Designing a nanobody against a superfamily I helicase

The target was a superfamily I DNA and RNA helicase from the Terrabacteria group.

Target sequence: MAELAPLTWTFIKECPIPNDVASLLLPGEEAKAAYATIRDSAIFTNKRLIVRDAQGLTGKKVEIYTLPYSSIVMWSTENAGSFLDFNAEVELWTKAGHIKVNLKKGVDIRKFDRLIAEAIL

Starting nanobody: QVQLQESGGGLVQTGGSLRLSCKASGRGAILVEVAWSRQAPGKQREFVASILALDGATYYSGSVKGRFTVSRDNAKETVYLQMNDLKPEDSAVYYCAAEFGVPVGGNPELRTYWGRGTQVTVSS

Modelled complex:
């Protein structure tokens, strides 16, 4: 499989689930955790990972990625390697391609890994 | 498009104080984190302190915790490193590093930019 530049997300810090998430969810779908991203937020539900990319010039352009857990074939976690490496990395191999997730120093990587494992398995 | 400018280094006696500044700006880029590192001659560059733009959370290496304070003035786009109770082993070139989310093809990517460094020398 030829690999193009991967989609990259950055999760800065766990945050409260945003108030407007309920309007995105289906019956029987629950938000489990949320993380602040560079522009907006990412939400783990019991069915999918929702990653929102708000803020164009006016803040009215919103891109919402939906990643069903069933599309994740494999994932890996890697701790930060040195004092100069600010981020841990999680890689997701999905049916849509390779996604790289940078986790800032304050994100609990063990909790994050458990969220993915519980969602997929 | 990202610009980084460090200042405030110099010569100071043991027990003294210095305040370093790092002005970090970038049109169209979103500041994520600013870090200070340092490198003494013959040694590897080491982490000193950092501050997260989102909420101001700070992180410190064990060797400076309690003596150094990192802070940010959003209006001036400037991060400060207040260094108190300086010791000869703090002598080094201090570098500012800034991480920005840079919009590339719509999705912001993290990119790290380094300053040229500012010398801090602590005399006995």

All structures and changes in binding described here were predicted by computation, and none was measured.

The first round made the swap Y59W in the binder's CDR2, where Tyr59 rested against target Lys105. The variant ranked better than the starting design and became the reference, the design on which further swaps were made and judged. Trp59 kept the contact, although binder Phe47 lost touch with target Phe86. The broader ring probably covered more of the lysine's hydrocarbon stem.

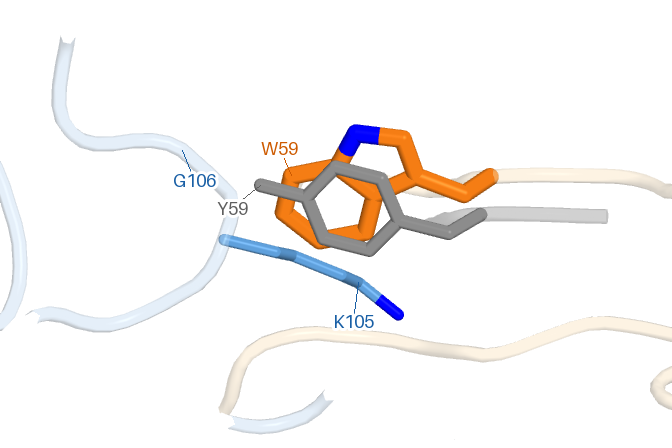
Y59W beside target Lys105 and Gly106, with the old side chain gray, the new one orange and target residues blue. Dashes in these pictures mark polar contacts in a single prediction; some don't hold up in repeat predictions, and the text doesn't count them.

Round two paired P108Y and E109W in CDR3. Pro108 lay against target Ile38 and Arg39, while Glu109 had no lasting partner. The pair was predicted to weaken binding and was dropped. Tyr108 kept both contacts and hydrogen-bonded to Arg39, and Trp109 reached target Pro6. However, the backbone of binder Gly106 lost its own hydrogen bond to Arg39, which may have outweighed those gains.

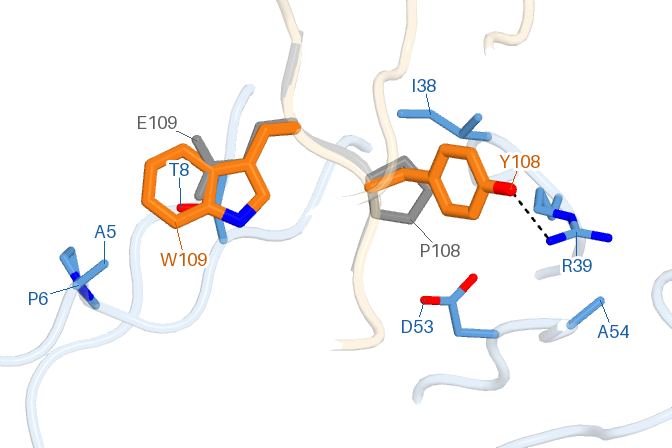
P108Y and E109W near target Pro6, Ile38 and Arg39.

Round three combined S50I in CDR2 with G106R in CDR3. Ser50 hydrogen-bonded to target Lys105, and the Gly106 backbone to target Arg39. This design ranked worse than the reference. Ile50 met target Phe86 and Arg106 formed a salt bridge with target Glu63, but both hydrogen bonds disappeared, as did a salt bridge from binder Glu33 to Lys105. The new contacts apparently could not repay these polar losses.

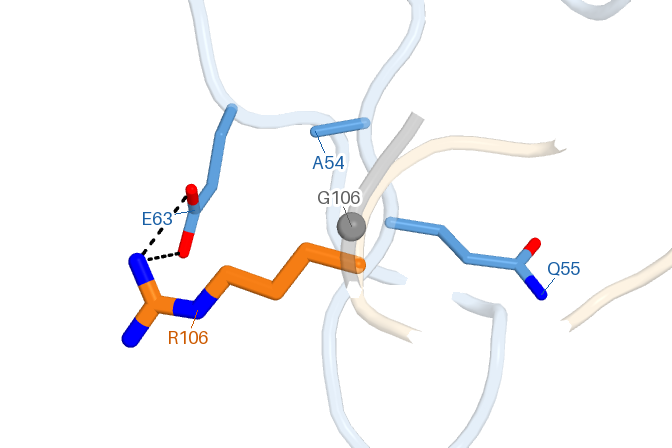
G106R with target Ala54, Gln55 and Glu63.

Round four brought N107G, E109W and T112V into CDR3. Of the old residues only Asn107 had a steady contact, a hydrogen bond to the backbone of target Thr8. By the model, the variant was less likely to bind, and it was set aside. Gly107 bonded to Thr8 through its backbone, Trp109 lay on target Thr8, Lys100, Val101 and Asn102, and Val112 touched target Leu84. Binder Gly106 traded target Arg39 for Thr8, suggesting a less favorable loop arrangement.

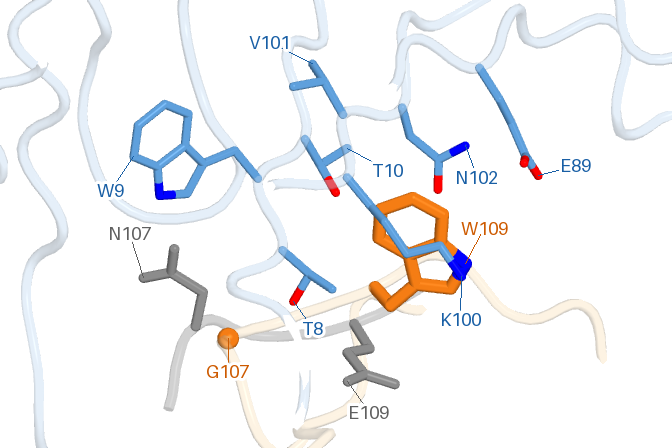
E109W and N107G among target Thr8, Lys100, Val101 and Asn102.

In round five, E109W alone replaced the unengaged glutamate. It ranked worse, so the reference still carried only Y59W. Trp109 found no stable partner, and binder Gly106 again lost its bond to target Arg39. All the Trp109 variants so far shared that loss, so the bulky ring may have disturbed the loop in this pose.

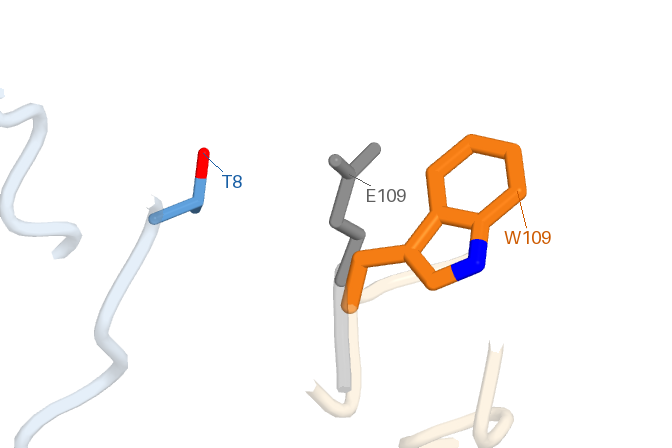
E109W and target Thr8.

Round six joined L54Y in CDR2 to G101D in CDR3. Leu54 sat on target Ile12, and Gly101 only grazed target Ile38. The result was expected to be a stronger binder and became the reference. Tyr54 spread across target Ile12, Lys13 and Ala36, while Asp101 pressed against Ile38 and formed a salt bridge with target Arg39. The pose shifted, bringing binder Leu52 onto target Lys104 and binder Ala97 onto target Phe86, and releasing binder Gly106 from Arg39. Wider aromatic coverage and the new charge pair were both plausible causes, but neither was tested alone.

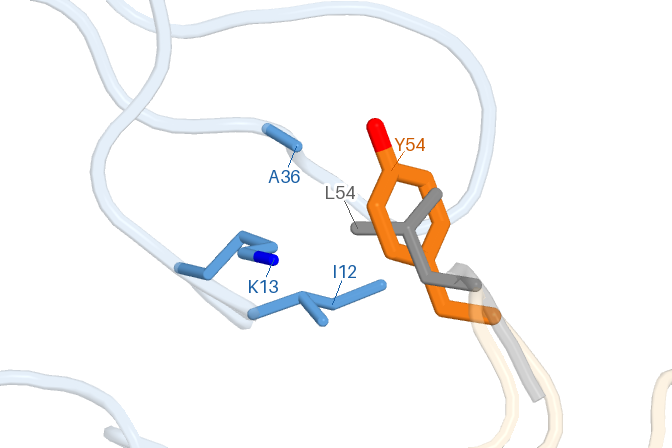
L54Y against target Ile12, Lys13 and Ala36.

Round seven made P103A in CDR3, where the proline leaned on target Leu57. Predicted binding was essentially unchanged, and the swap was not kept. Ala103 scarcely reached Leu57, which suggested that this contact contributed little.

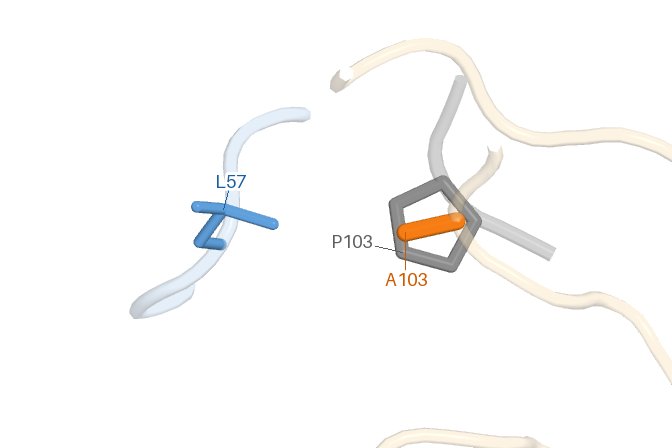
P103A next to target Leu57.

Round eight tried T112V by itself, at a threonine now touching target Phe86. The variant ranked level with the reference, which stayed in place. Valine, similar in size and branching, kept the contact, so the hydroxyl seemed to matter little.

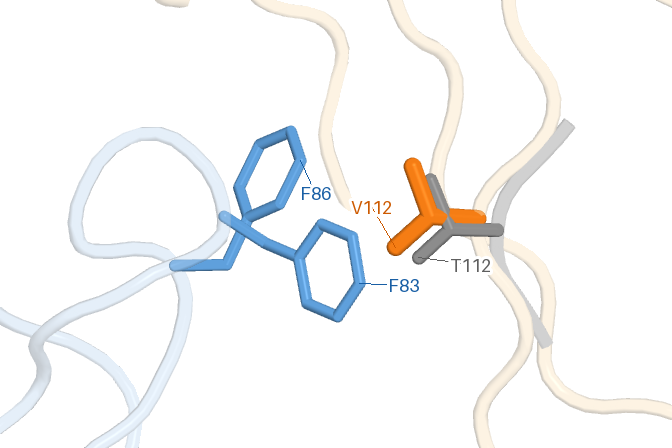
T112V with target Phe83 and Phe86.

Round nine reversed a CDR3 charge with E99K. Glu99 touched target Phe86, hydrogen-bonded to target Asn87 and formed a salt bridge with target Lys104. The swap was predicted to weaken binding greatly and was discarded. The model could not place this variant reliably, leaving its contacts unknown. A likely cause was that attraction to Lys104 had turned into repulsion.

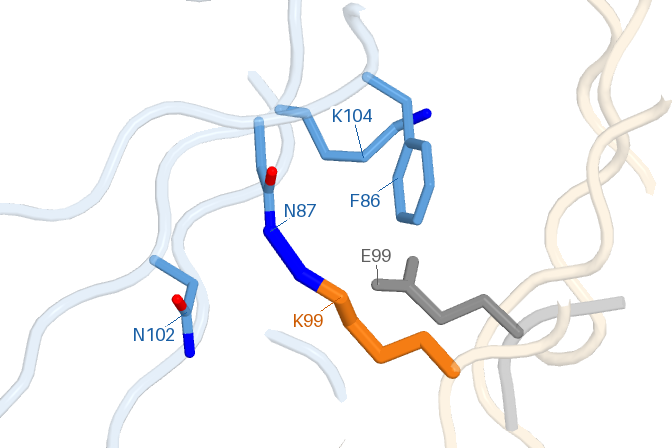
E99K with target Phe86, Asn87, Asn102 and Lys104.

Round ten revisited P108Y, E109W and T112V together. In the shifted pose Pro108 touched target Gln55, Glu109 remained free and Thr112 lay on target Phe86. The trio ranked better and was carried forward. Tyr108 settled against target Arg39, Trp109 met target Ala5, and Val112 stayed on Phe86. The two aromatic swaps had ranked worse in round two, but this reference no longer had the bond from binder Gly106 to Arg39 to lose, which may explain the reversal. No single swap could be credited.

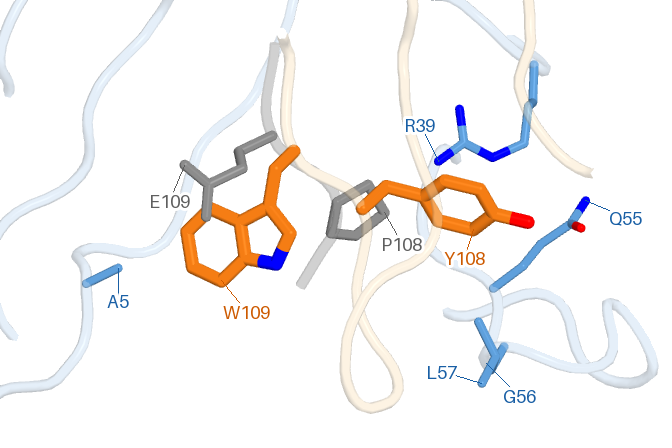
P108Y and E109W near target Ala5, Arg39 and Gln55.

Round eleven coupled I30D in CDR1 with L52W in CDR2. Ile30 contacted target Ile38 and Arg39, and Leu52 spanned target Ile12 and Lys104. The model judged the variant far less likely to bind, and it was dropped. No dependable pose emerged. A carboxylate beside nonpolar Ile38, crowding by the tryptophan, or both could have been responsible.

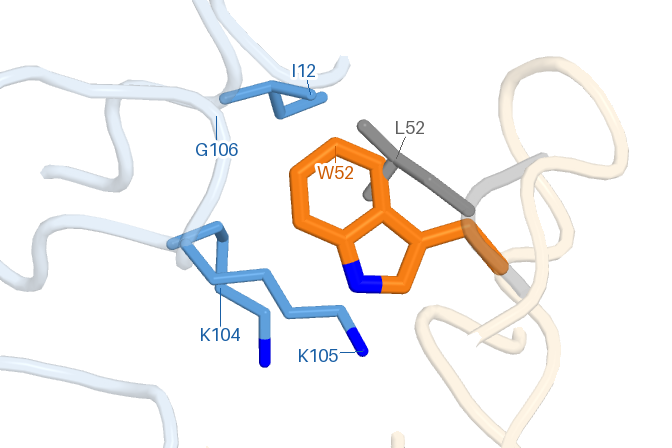
L52W with target Ile12, Lys104, Lys105 and Gly106.

In round twelve, L110V shortened a CDR3 leucine that only brushed target Thr10, Ile38, Asn87 and Asn102. It ranked far worse than the reference. Val110 still skimmed Thr10 and Ile38, while binder Phe47 parted from target Leu84 and binder Leu52 from target Lys104. The leucine's light contacts hardly explained so large an effect; perhaps it filled space that supported the loop.

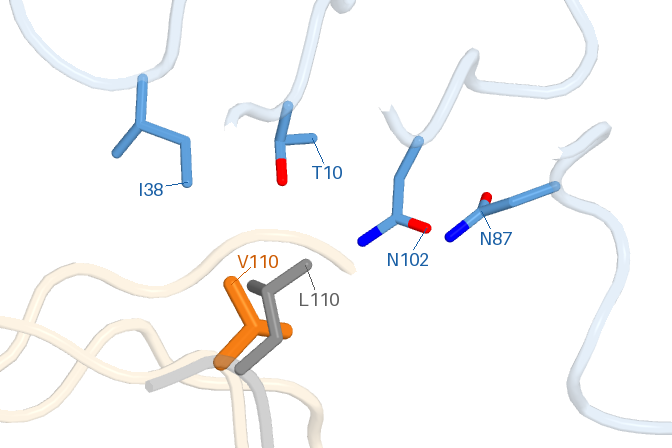
L110V among target Thr10, Ile38, Asn87 and Asn102.

Round thirteen introduced S50L, L52M and G106D. Ser50 was just within reach of target Lys105, Leu52 lay on target Ile12 and Lys104, and Gly106 had no regular partner. A much weaker binder was expected, and the reference stood. Leu50 leaned on Lys105, Met52 kept only Lys104, and Asp106 stayed unengaged. Binder Glu33 lost its salt bridge to Lys105, and binder Glu99 its hydrogen bond to target Asn87. As in round three, a larger nonpolar residue at position 50 may have upset the polar network, though it was never isolated.

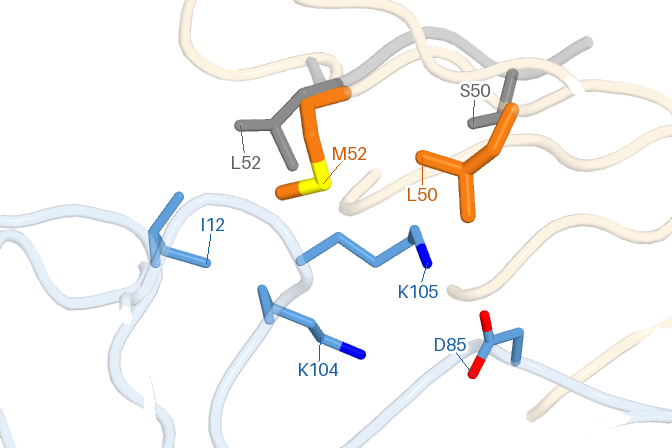
L52M and S50L beside target Ile12, Lys104 and Lys105.

Round fourteen made Y108N and V112I, at residues resting on target Arg39 and Phe86 respectively. The pair ranked worse and was not adopted. Asn108 made only glancing contact with target Arg39, Gln55 and Gly56. Ile112 held Phe86, but binder Phe47 left target Phe83 and Leu84. Losing an aromatic face against the arginine was one plausible cost, and the disturbed hydrophobic patch another.

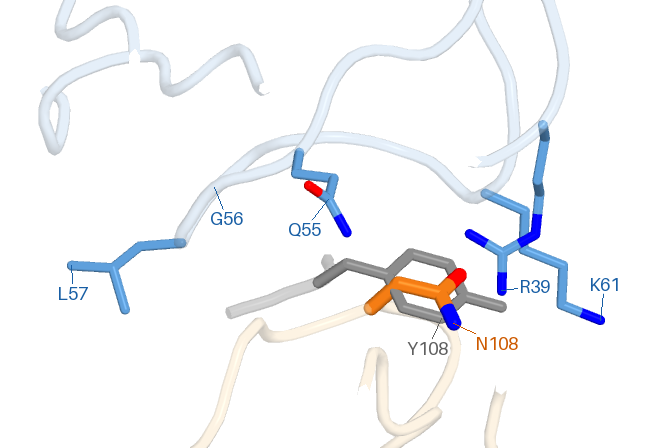
Y108N near target Arg39, Gln55 and Gly56.

Round fifteen applied L52Q to the leucine between target Ile12 and Lys104. Binding was predicted to weaken, so leucine stayed. Gln52 retained only Ile12, and binder Phe47 lost target Phe83. A polar amide was presumably a poorer match for a surface formed by an isoleucine and a lysine's stem.

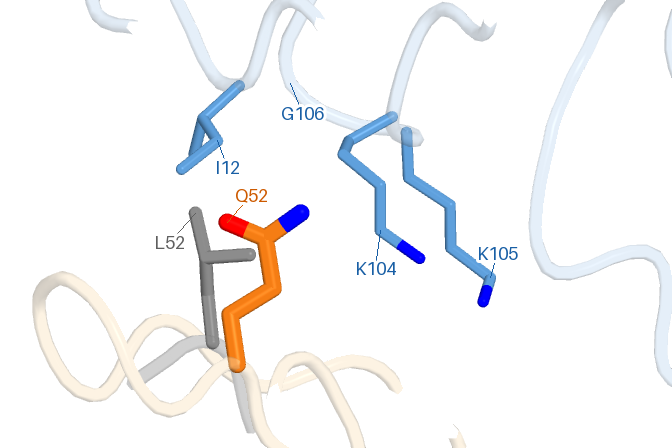
L52Q with target Ile12 and Lys104.

Round sixteen combined I30T and A35L in CDR1 with D55W in CDR2. Ile30 touched target Ile38 and Arg39, Ala35 met target Phe86, and Asp55 formed a salt bridge with target Lys13. The design ranked far worse and was discarded. Without a trustworthy pose the cause stayed open: reduced nonpolar contact, crowding at Phe86 and the missing charge pair were all candidates.

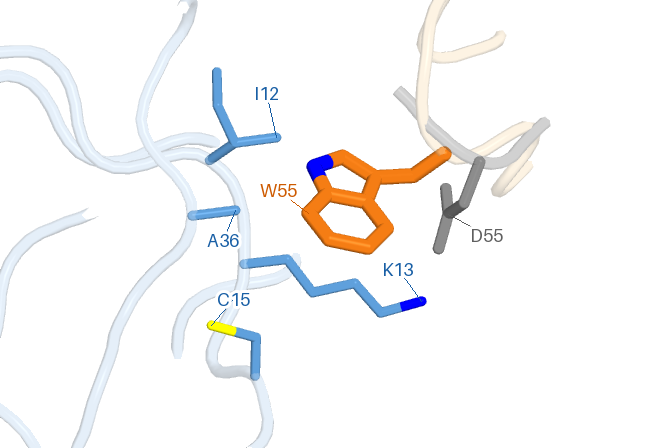
D55W, laid onto the reference's pose, with target Ile12, Lys13, Cys15 and Ala36.

Round seventeen tested I30L and V112N, where Ile30 lay on target Ile38 and Arg39 and Val112 on target Phe86. This variant was less likely to bind, by the model, and was not kept. Leu30 touched only Arg39, Asn112 remained on Phe86, and binder Phe47 lost target Phe83 and Leu84. Either altered branching at position 30 or an amide in the hydrophobic patch could account for the result.

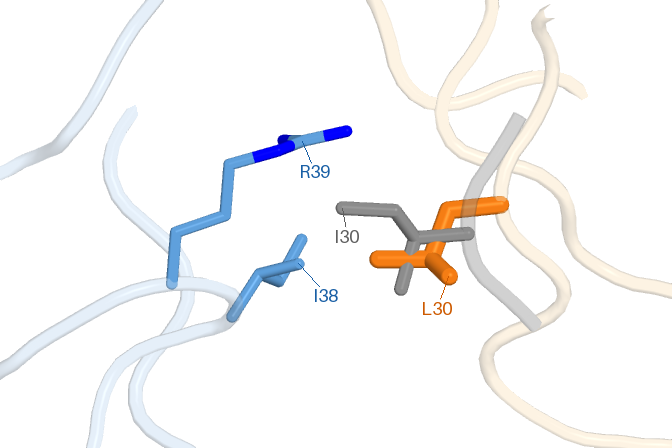
I30L beside target Ile38 and Arg39.

The best design overall came from round ten and carried L54Y, Y59W, G101D, P108Y, E109W and T112V. It ranked far better than the start, and its interface was predicted with confidence.

Final nanobody: QVQLQESGGGLVQTGGSLRLSCKASGRGAILVEVAWSRQAPGKQREFVASILAYDGATWYSGSVKGRFTVSRDNAKETVYLQMNDLKPEDSAVYYCAAEFDVPVGGNYWLRVYWGRGTQVTVSS

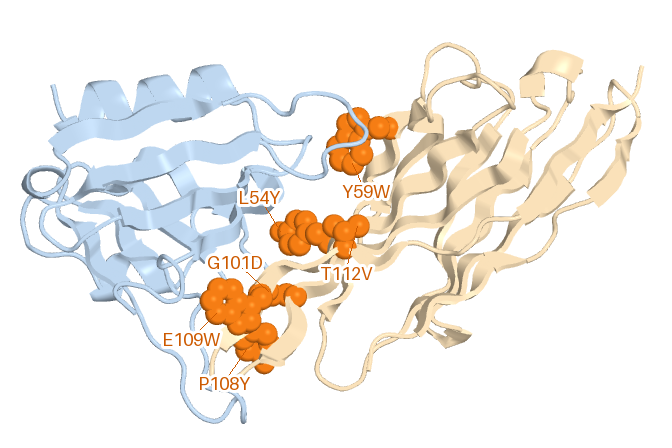
The whole final complex, with the target pale blue, the binder pale orange and side chains that differ from the start as orange spheres.

The predictions favored acidic binder residues facing the target's basic ones: Glu99 at Lys104, Glu33 at Lys104 and Lys105, Asp55 at Lys13, and Asp101 at Arg39. They also favored aromatic rings along those same long side chains, most clearly Trp59 on target Lys105 and, within combined swaps, Tyr54 on target Ile12 and Lys13 and Tyr108 on target Arg39. The pairing of Tyr108 and Trp109 was favored only in the shifted pose, alongside Val112.

Nonpolar fit completed the predicted interface. Binder Ile30 suited target Ile38, binder Leu52 suited target Ile12 and Lys104, and binder Phe47 covered target Phe83 and Leu84. The binder's small Ala35, Ala97 and Val112 surrounded target Phe86, and its Leu110 mattered despite slight contact. The predictions argued against a positive charge at binder position 99, shortening at 110 and a polar residue at 52. Less certainly, they disfavored replacing Ile30 or adding bulk at 35 or 50, especially where new contacts came at the expense of existing salt bridges and hydrogen bonds.